# Side-chain replacements in an antibody Fv against an acyl carrier protein

The binder covers a largely helical surface of an acyl carrier protein from Actinomycetes. One part is polar and acidic, where a loop runs into the start of a helix. Beside it lies a hydrophobic patch of phenylalanine, leucine and valine, edged by a glutamine.

Target sequence: MIETTLQGQAQGTVDEAVVASVRAALAAVLKRDAATITGDTRLFDDLGLDSTSVLELLLELENEIGAEFDPDDLEQRHFETVTTLSEYVTEHVSR

Starting Fv: VH: QVQLVQSGAEVKKPGASVKVSCKAFGYSFRRYTLHWVRQAPGQGLEWVGWIILVIPLTNYAQKFQGRVTMTRDTSISTAYMELSRLRSDDTAVYYCARAEMRGRAFDIWGQGTMVTVSS VL: DIQMTQSPSSVSASVGDRVTIACRASESLSNYLNWYQQRPGKAPQLLIYAADNLQSGVPSRFSGSGSGTDFTLTINSLQPEDFATYYCQQLGGNYLTFGGGTKLEIK

This is the structural model for those sequences.
């Protein structure tokens, strides 16, 4: 394992089930085929989320998988891609 | 009633910053998103960006990236837009507007805040 | 970026006339196309949301239609209070774009 001791560098962890759930929620909110949404997909630039669809997404993830979004912990960077959002959700699922 | 009330007019010099406030009344502030739109004298409407009020997530028009910051204080139902490094072509009326879920239209607008940038 | 072209830029009309204002998008849109009325010195007010839905409190002489790239606002039987500037607005993707406006003036 080359997981070296890069102190201060957070390594994102991703639960594949969470990724699937995030992709499904995006597909439902945007009325798109989930197969067209990948981990590298950019939420704003590629999918064109608007402010209302972000609210819908948050609600969907809370309802479907119990995701918790902490305004003190959530940062803009978490909404860059499907992967970065999934990493945040993975660490903040209450169960 | 449901309304958005903005701070008063500002006169600024080039290079300064301005911070405009937008206070919500009569509705659940956190359940909506808020947009900022500006209008130069005699010109059309120009979108500046949006902020989600329940969590501090923002998105800005490319033209304003690096110069605009949108914040909120949910405890007083107030949103803010700060524009830095002002130039004379930033002279405009700045509006805040609430986006509603159906059609994502701006159903409630603030009265506007005139920002004048002059030497 | 999606560009919105609004036409005409101005129109002169009389009370009682029917006026049609067009808005064209550079790319096909969802039906999140909205129309606003702005009277001089006032904030814009919502007229039509999602292409053809009349906002509560707006008189039935206003109507919207269209899909894809081409949308229209129609005002039947103009009233004195209808002389204002009208803007279309699309809300799709991560951008918001307004049309350039149509000033409706009394003839």
């Amino acid at each position: 394992m080359i997981e070296t001791t890069l102190q201060g560098q957070a390594q994102g962890t991703v639960d594949e089930a969470v990724v699937a759930s995030v992709r499904a929620a995006l597909a439902a909110v945007l009325k798109r085929d989930a197969a067209t949404i990948t981990g590298d997909t950019r939420l704003f630039d590629d999918l064109g989320l608007d402010s209302t669809s972000v609210l819908e997404l948050l609600l969907e993830l809370e309802n479907e998988i119990g995701a918790e979004f902490d305004p003190d912990d959530l940062e803009q960077r978490h909404f860059e891609t499907v992967t970065t959002l999934s990493e945040y959700v993975t660490e903040h699922v209450s169960r | 009633q449901v309304q958005l009330v903005q701070s008063g007019a500002e006169v600024k010099k080039p290079g300064a910053s301005v911070k405009v406030s937008c206070k919500a009344f009569g509705y659940s502030f956190r359940r909506y998103t808020l947009h900022w739109v500006r209008q130069a004298p005699g010109q059309g409407l120009e979108w500046v960006g949006w902020i989600i009020l329940v969590i501090p997530l923002t998105n800005y028009a490319q033209k304003f990236q690096g110069r605009v910051t949108m914040t909120r204080d949910t405890s007083i139902s107030t949103a803010y837009m700060e524009l830095s490094r002002l130039r004379s072509d930033d002279t405009a009326v700045y509006y805040c507007a609430r986006a509603e879920m159906r059609g994502r239209a701006f159903d409630i607008w603030g009265q506007g805040t005139m920002v004048t940038v002059s030497s | 970026d999606i560009q919105m072209t609004q036409s005409p830029s101005s129109v002169s009309a009389s009370v009682g006339d029917r006026v049609t204002i067009a808005c064209r998008a550079s790319e096909s849109l969802s039906n999140y196309l909205n129309w606003y009325q702005q009277r001089p010195g006032k904030a814009p007010q919502l007229l039509i949301y999602a292409a053809d839905n009349l906002q509560s409190g707006v008189p039935s002489r206003f109507s919207g239609s269209g899909s894809g790239t081409d949308f229209t606002l129609t005002i039947n039987s103009l009233q004195p209070e209808d002389f204002a500037t009208y803007y279309c607005q699309q809300l799709g993707g991560n951008y918001l774009t307004f049309g350039g406006g149509t000033k409706l003036e009394i003839k």

All structures and changes in binding come from a computational model that evaluates predicted interfaces, and none is measured. Binder residues are marked HC (heavy chain) or LC (light chain) and numbered sequentially along each chain; unmarked residues belong to the target. Each trial modifies the incumbent, the best design up to that point.

## The hydrophobic patch and the acidic loop

Trial 1 replaces L with I at HC position 57, in CDR-H2, and comes out ahead in the prediction. Leucine rests against target Q76 and F79. Isoleucine keeps both and also reaches F44 and L74, while HC R104 gains a hydrogen bond to S53. Branching nearer the backbone seems to fit this patch better, and the variant becomes the incumbent.

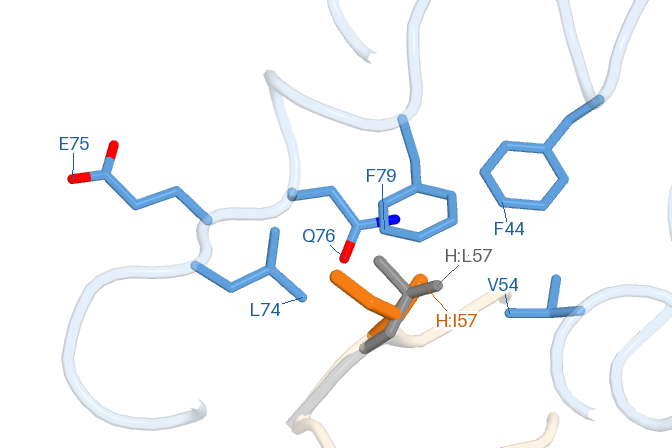
L to I at HC position 57, with the old side chain gray, the new one orange and target residues, including F44, L74, Q76 and F79, blue. Throughout, dashed lines are the polar contacts of just the one model drawn; the discussion ignores those that don't recur across predictions.

Trial 2 replaces R with S at HC position 104, in CDR-H3, and predicted affinity is lower. Arginine lies along target D50 and T52, forming a salt bridge with D50 and a hydrogen bond with S53. Serine makes no lasting contact, probably because it lacks both reach and charge. HC M101 gains contacts, but HC H35 and HC I55 lose some. Arginine stays.

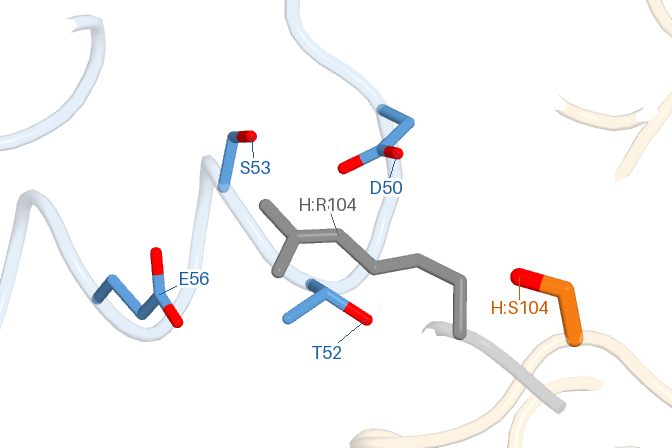
R to S at HC position 104, beside target D50, T52, S53 and E56.

In trial 3, N to E at LC position 94 makes predicted binding far weaker. This CDR-L3 asparagine sits against target F44 and G48, whereas the glutamate variant cannot be placed reliably on the target. A negative charge near D45 and D50 may be repelled. The replacement is dropped.

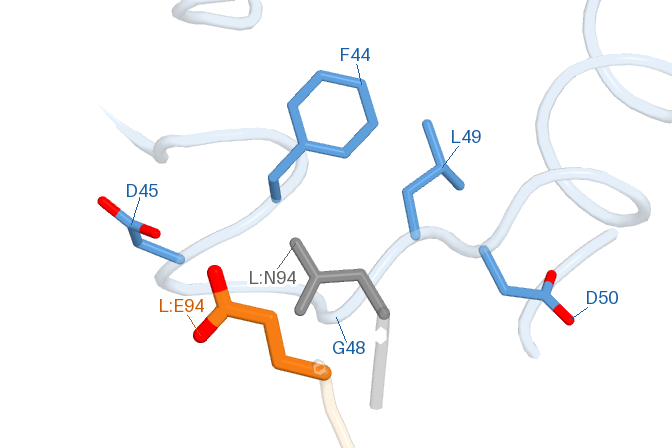
N to E at LC position 94, laid onto the earlier pose near target F44, D45, G48 and D50.

## CDR-H2 and CDR-H1 around target S51

Trial 4 combines W to H at HC position 50 with I to F at HC position 57, and falls far behind in the prediction. In the incumbent, tryptophan spans target F44, D50 and S51, and isoleucine meets F44, L74, Q76 and F79. The variant yields no trustworthy complex. Lost ring surface at the first site or crowding at the second could be responsible, and neither replacement is kept.

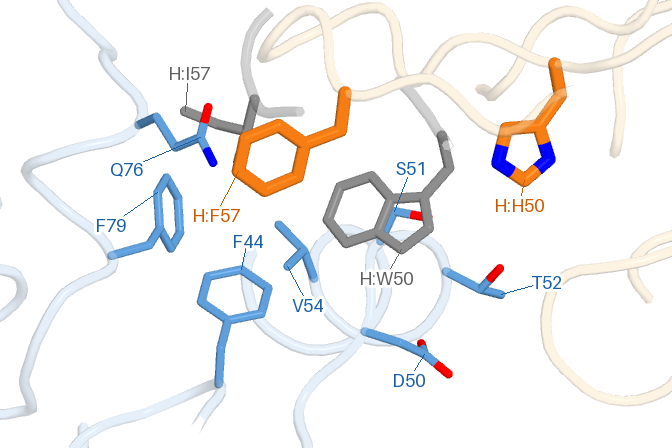
W to H at HC position 50 and I to F at HC position 57, with target F44, D50, S51, Q76 and F79.

Trial 5, W to K at HC position 50 alone, is far less likely to bind, by the model. The ring that covers F44, D50 and S51 is gone, and the binder's placement becomes uncertain. Lysine could in principle pair with D50, but charge apparently cannot substitute for a broad aromatic face. Tryptophan remains.

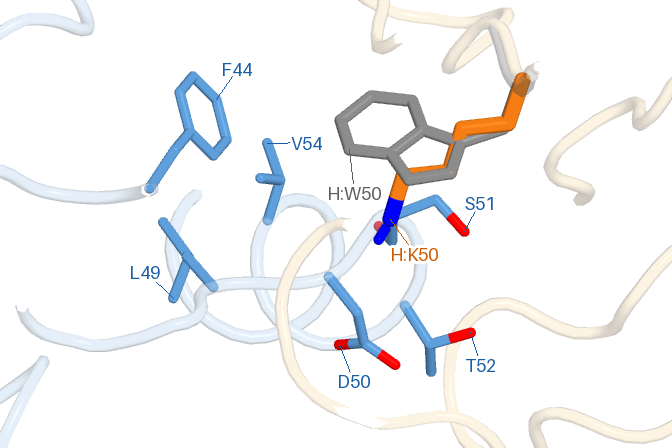
W to K at HC position 50, laid onto the earlier pose near target F44, D50 and S51.

Trial 6 changes I to H at HC position 52, and predicted affinity is much lower. Isoleucine nestles against S51, V54 and L55 on the target helix; with histidine, the model settles on no dependable arrangement. A rigid polar ring probably suits this mostly aliphatic spot poorly. The incumbent stands.

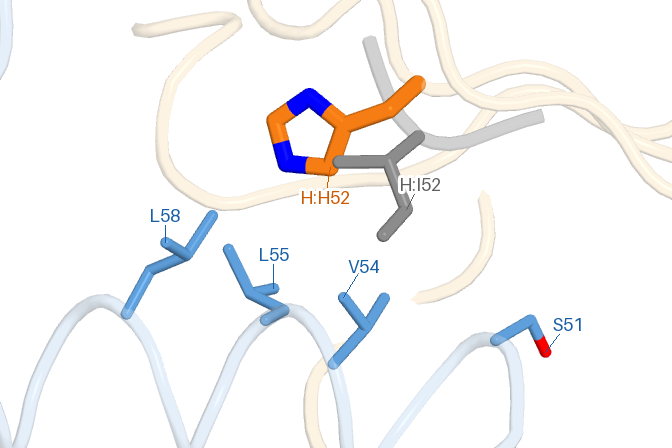
I to H at HC position 52, facing target S51, V54, L55 and L58.

Trial 7 pairs R to K at HC position 31 with T to S at HC position 33, both in CDR-H1, and outperforms the incumbent in silico. Lysine only grazes target L55, as arginine does. Serine preserves the hydrogen bond to S51 but gives up threonine's packing against S51 and L55. The hydroxyl thus appears sufficient, although the contacts do not explain the gain. Both replacements are carried forward, their separate effects unknown.

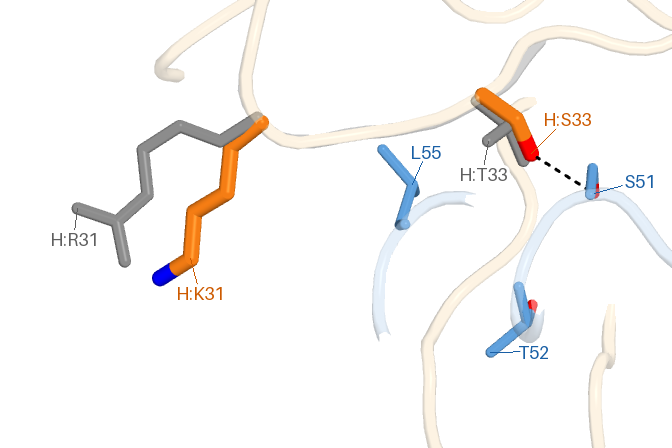
R to K at HC position 31 and T to S at HC position 33, near target S51, T52 and L55.

## The tip of CDR-H2

With L to P at HC position 53, trial 8 comes out far behind in the prediction. Neither residue holds a contact with the target. Nearby, however, HC P56 loses P71 and HC I57 loses F44 and L74, while HC S33 gains packing against S51. Proline restricts the backbone and may distort the loop that presents these hydrophobic side chains. Leucine is retained.

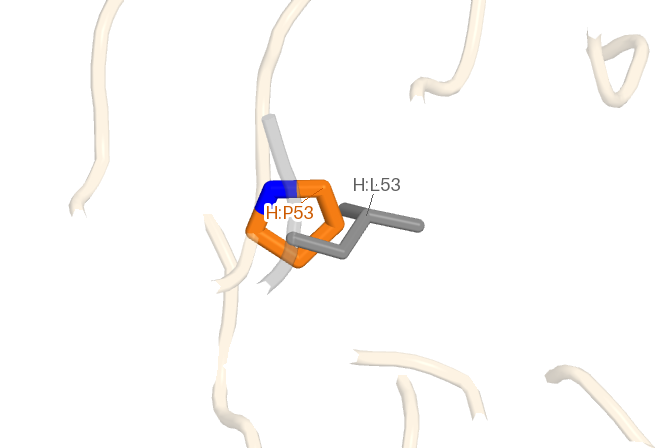
L to P at HC position 53, with no target residue close enough to draw.

Trial 9 makes three replacements: Y to N at HC position 32, V to K at HC position 54 and D to S at LC position 52. Predicted affinity is about the same. Lysine trades valine's glancing contacts with L55, L58 and P71 for a salt bridge to E62. HC position 32 still brushes L55, and the LC site stays out of contact. Packing against P71, L74 and E56 is lost elsewhere, perhaps cancelling any benefit of the bridge. None of the three is adopted.

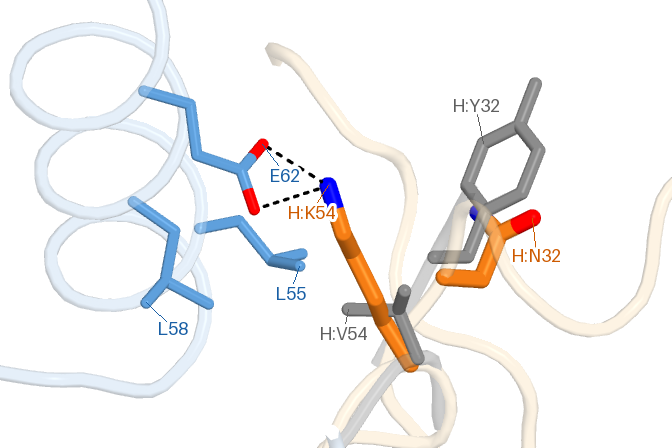
V to K at HC position 54 and Y to N at HC position 32, with target L55, L58 and E62.

## CDR-L1 and the base of CDR-H3

Trial 10 changes L to I at LC position 29 and underperforms in silico. Neither side chain engages the target, yet HC M101 loses its packing against T52 and E56, and LC L91 no longer rests on D50. The effect is presumably indirect, passed through neighbouring loops. Leucine stays.

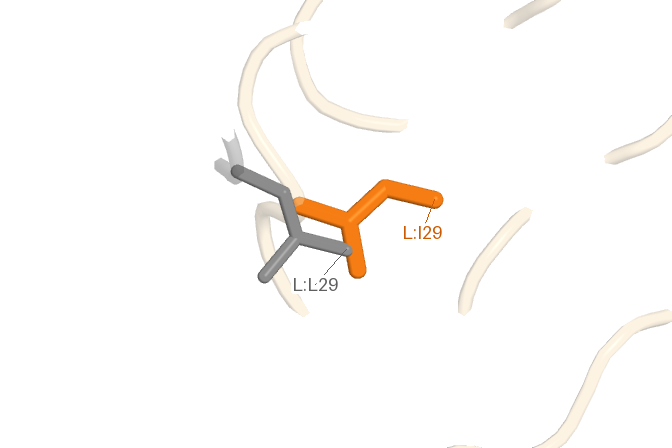
L to I at LC position 29, with no target residue within drawing range.

Trial 11 repeats L to I at LC position 29 and adds A to P at HC position 99, finishing about level with the incumbent in the prediction. Proline lightly touches S51, which alanine does not. It appears to offset the cost of the LC replacement, but the same contacts disappear as in trial 10, so those losses cannot explain the difference. The incumbent is unchanged.

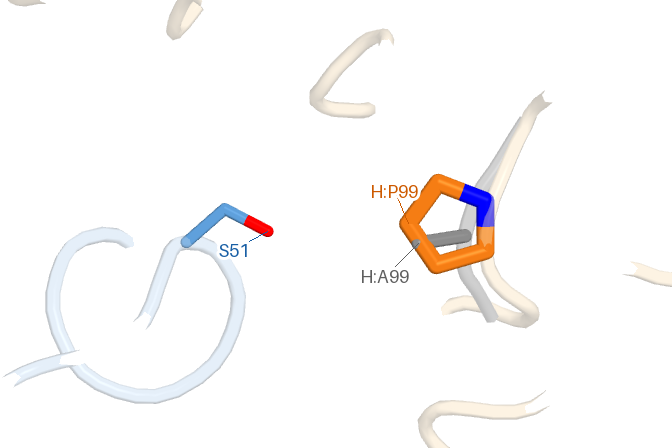
A to P at HC position 99, beside target S51.

## CDR-H2, CDR-L3 and the rim at target Q76

Trial 12 combines W to E at HC position 50, I to F at HC position 55 and G to L at LC position 93. Predicted binding is far weaker. In the incumbent, tryptophan covers F44, D50 and S51, isoleucine meets L58, L74 and F79, and glycine skims G48 and D50. No reliable complex emerges for the variant, which is set aside. Glutamate near D50 is a plausible cause, but added bulk at either other site could contribute.

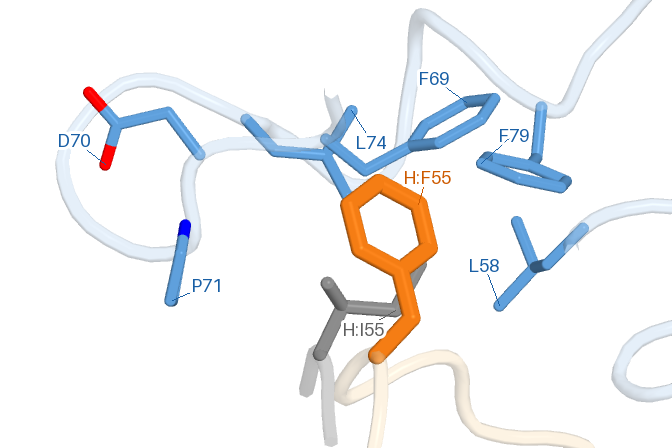
I to F at HC position 55, laid onto the earlier pose among target L58, F69, P71, L74 and F79.

Trial 13 combines I to V at HC position 52, T to Y at HC position 58 and G to K at LC position 92. Predicted affinity is higher. Valine maintains the contacts with S51, V54 and L55, and lysine, like glycine, finds no steady partner. Tyrosine keeps the backbone hydrogen bond to Q76 and exchanges threonine's additional hydrogen bond for packing against that residue, which HC I57 releases. The ring may cover this rim better, though the trial does not isolate it. All three enter the incumbent.

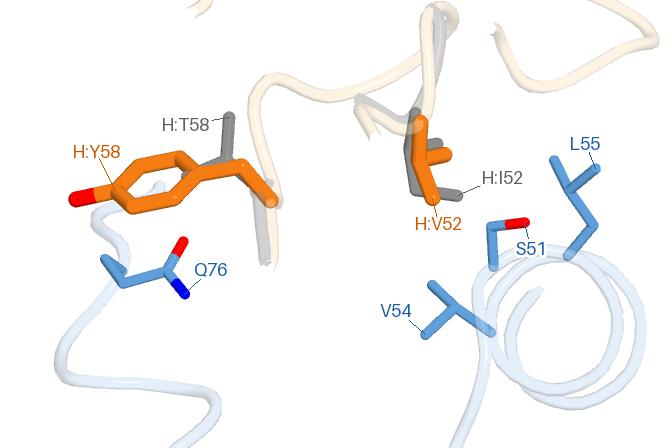
I to V at HC position 52 and T to Y at HC position 58, with target S51, V54, L55 and Q76.

Trial 14 introduces Y to N at HC position 32, Y to T at HC position 58 and Y to T at LC position 95, and is less likely to bind, by the model. HC T58 retains the backbone bond to Q76 without the ring's packing. HC N32 grazes L55 as tyrosine does, and LC position 95 remains out of contact. HC I57 regains Q76, and LC N94 adds packing and a hydrogen bond to the L49 backbone, apparently without making up the deficit. The variant is dropped.

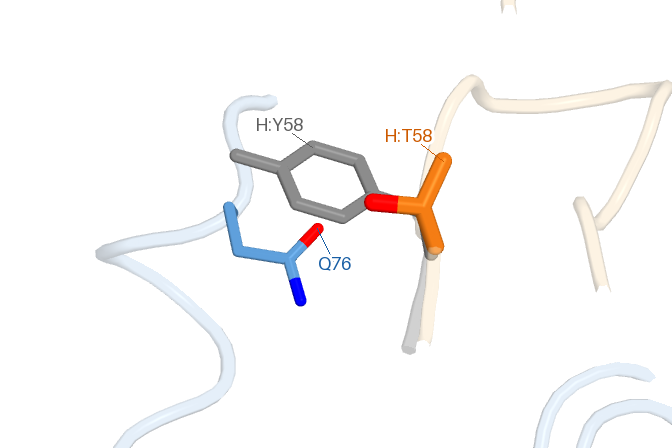
Y to T at HC position 58, beside target Q76.

Trial 15 uses only Y to N at HC position 32 and Y to T at HC position 58, and predicted affinity is far lower. Threonine hydrogen-bonds to Q76 and HC I57 again meets it, but the ring's packing is gone and HC P56 loses P71. The comparison with trial 14 suggests that LC T95 softens the loss there, possibly through the neighbouring contacts with L49. The incumbent holds.

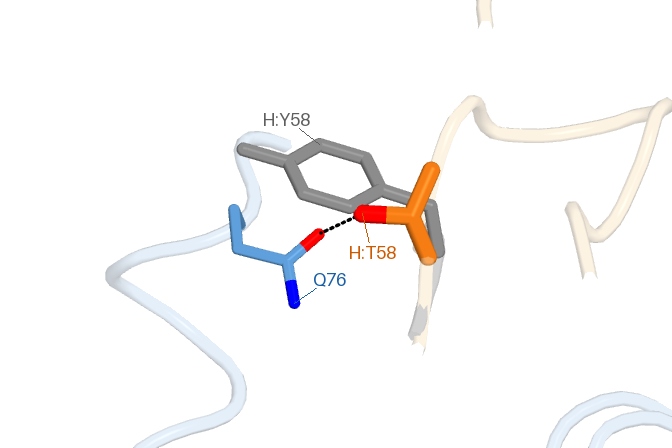
Target Q76 and the replacement of Y with T at HC position 58.

## The CDR-H2 tip and CDR-H3 base together

Trial 16 pairs P to N at HC position 56 with A to P at HC position 99, leaving predicted binding essentially unchanged. Packing between HC P56 and P71 gives way to a faint asparagine contact with Q76, and the new proline just reaches S51. The P71 contact seems dispensable here. Neither replacement is taken up.

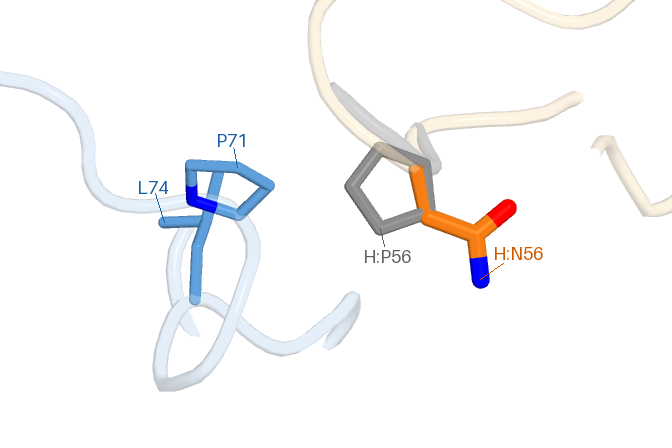
P to N at HC position 56, near target P71 and L74.

In trial 17, V to K at HC position 54 with Y to T at HC position 58 underperforms by a wide margin in silico. Lysine again bridges to E62 and threonine hydrogen-bonds to Q76, but tyrosine's packing is lost, along with contacts from HC P56 to P71 and from HC I57 to L74. The variant is rejected. All three variants that remove HC Y58 fall behind, whereas HC N32 and HC K54 are tolerated together in trial 9. This implicates the tyrosine, although it is never changed alone.

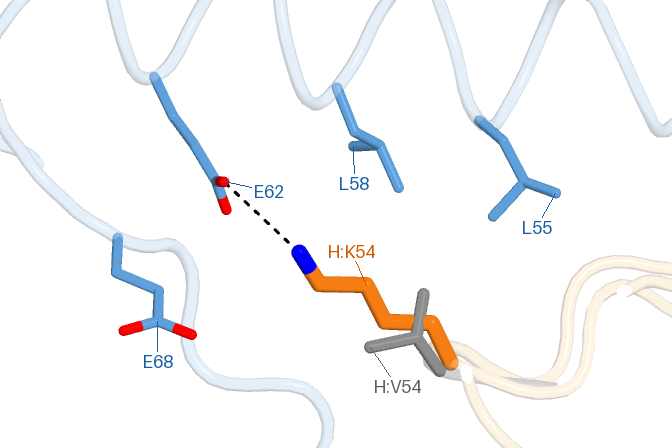
V to K at HC position 54, with target L55, L58, E62 and E68.

Trial 18 tests A to P at HC position 99 by itself, and the prediction is roughly a tie. Proline adds a marginal contact with S51, while HC M101 loses its packing against T52. Alanine stays. Since trial 16 is also level, the asparagine at HC position 56 appears close to neutral too.

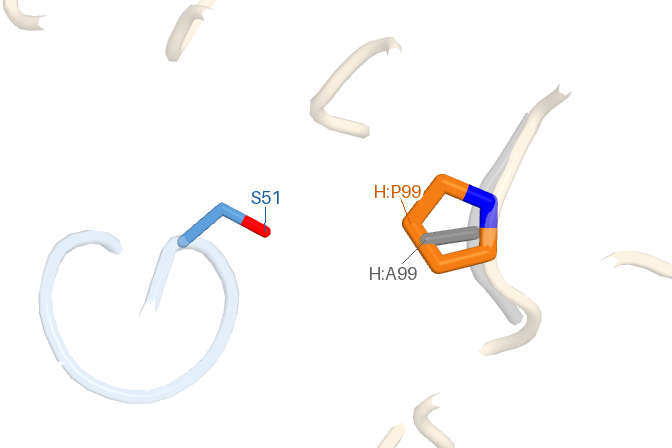
Target S51 and the replacement of A with P at HC position 99.

## The whole interface

The best design is that of trial 13, with predicted binding far stronger than at the start. It carries HC K31, HC S33, HC V52, HC I57, HC Y58 and LC K92.

Final Fv: VH: QVQLVQSGAEVKKPGASVKVSCKAFGYSFRKYSLHWVRQAPGQGLEWVGWIVLVIPIYNYAQKFQGRVTMTRDTSISTAYMELSRLRSDDTAVYYCARAEMRGRAFDIWGQGTMVTVSS VL: DIQMTQSPSSVSASVGDRVTIACRASESLSNYLNWYQQRPGKAPQLLIYAADNLQSGVPSRFSGSGSGTDFTLTINSLQPEDFATYYCQQLKGNYLTFGGGTKLEIK

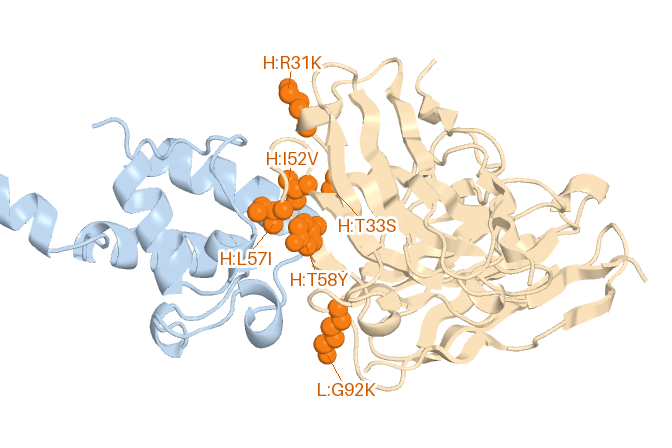
The final complex, with the target pale blue, the binder pale orange and side chains that differ from the start as orange spheres.

The predictions favor a binder that covers the hydrophobic patch with CDR-H2. That means tryptophan at HC position 50 over F44, D50 and S51, valine or isoleucine at HC position 52 against V54 and L55, and isoleucines at HC positions 55 and 57 against L74 and F79. Tyrosine at HC position 58 appears preferred over threonine beside Q76, on evidence from combined replacements.

On the polar side, they favor a small hydroxyl side chain at HC position 33, which joins HC H35 in hydrogen-bonding to S51, a long cationic arginine at HC position 104 for D50, and a neutral amide at LC position 94 by F44 and G48. They disfavor an acid facing that acidic loop, loss of the tryptophan, histidine at HC position 52 and proline at HC position 53. Even residues outside the contact surface can matter, and variants that add a salt bridge to E62 while shedding hydrophobic packing show no predicted gain.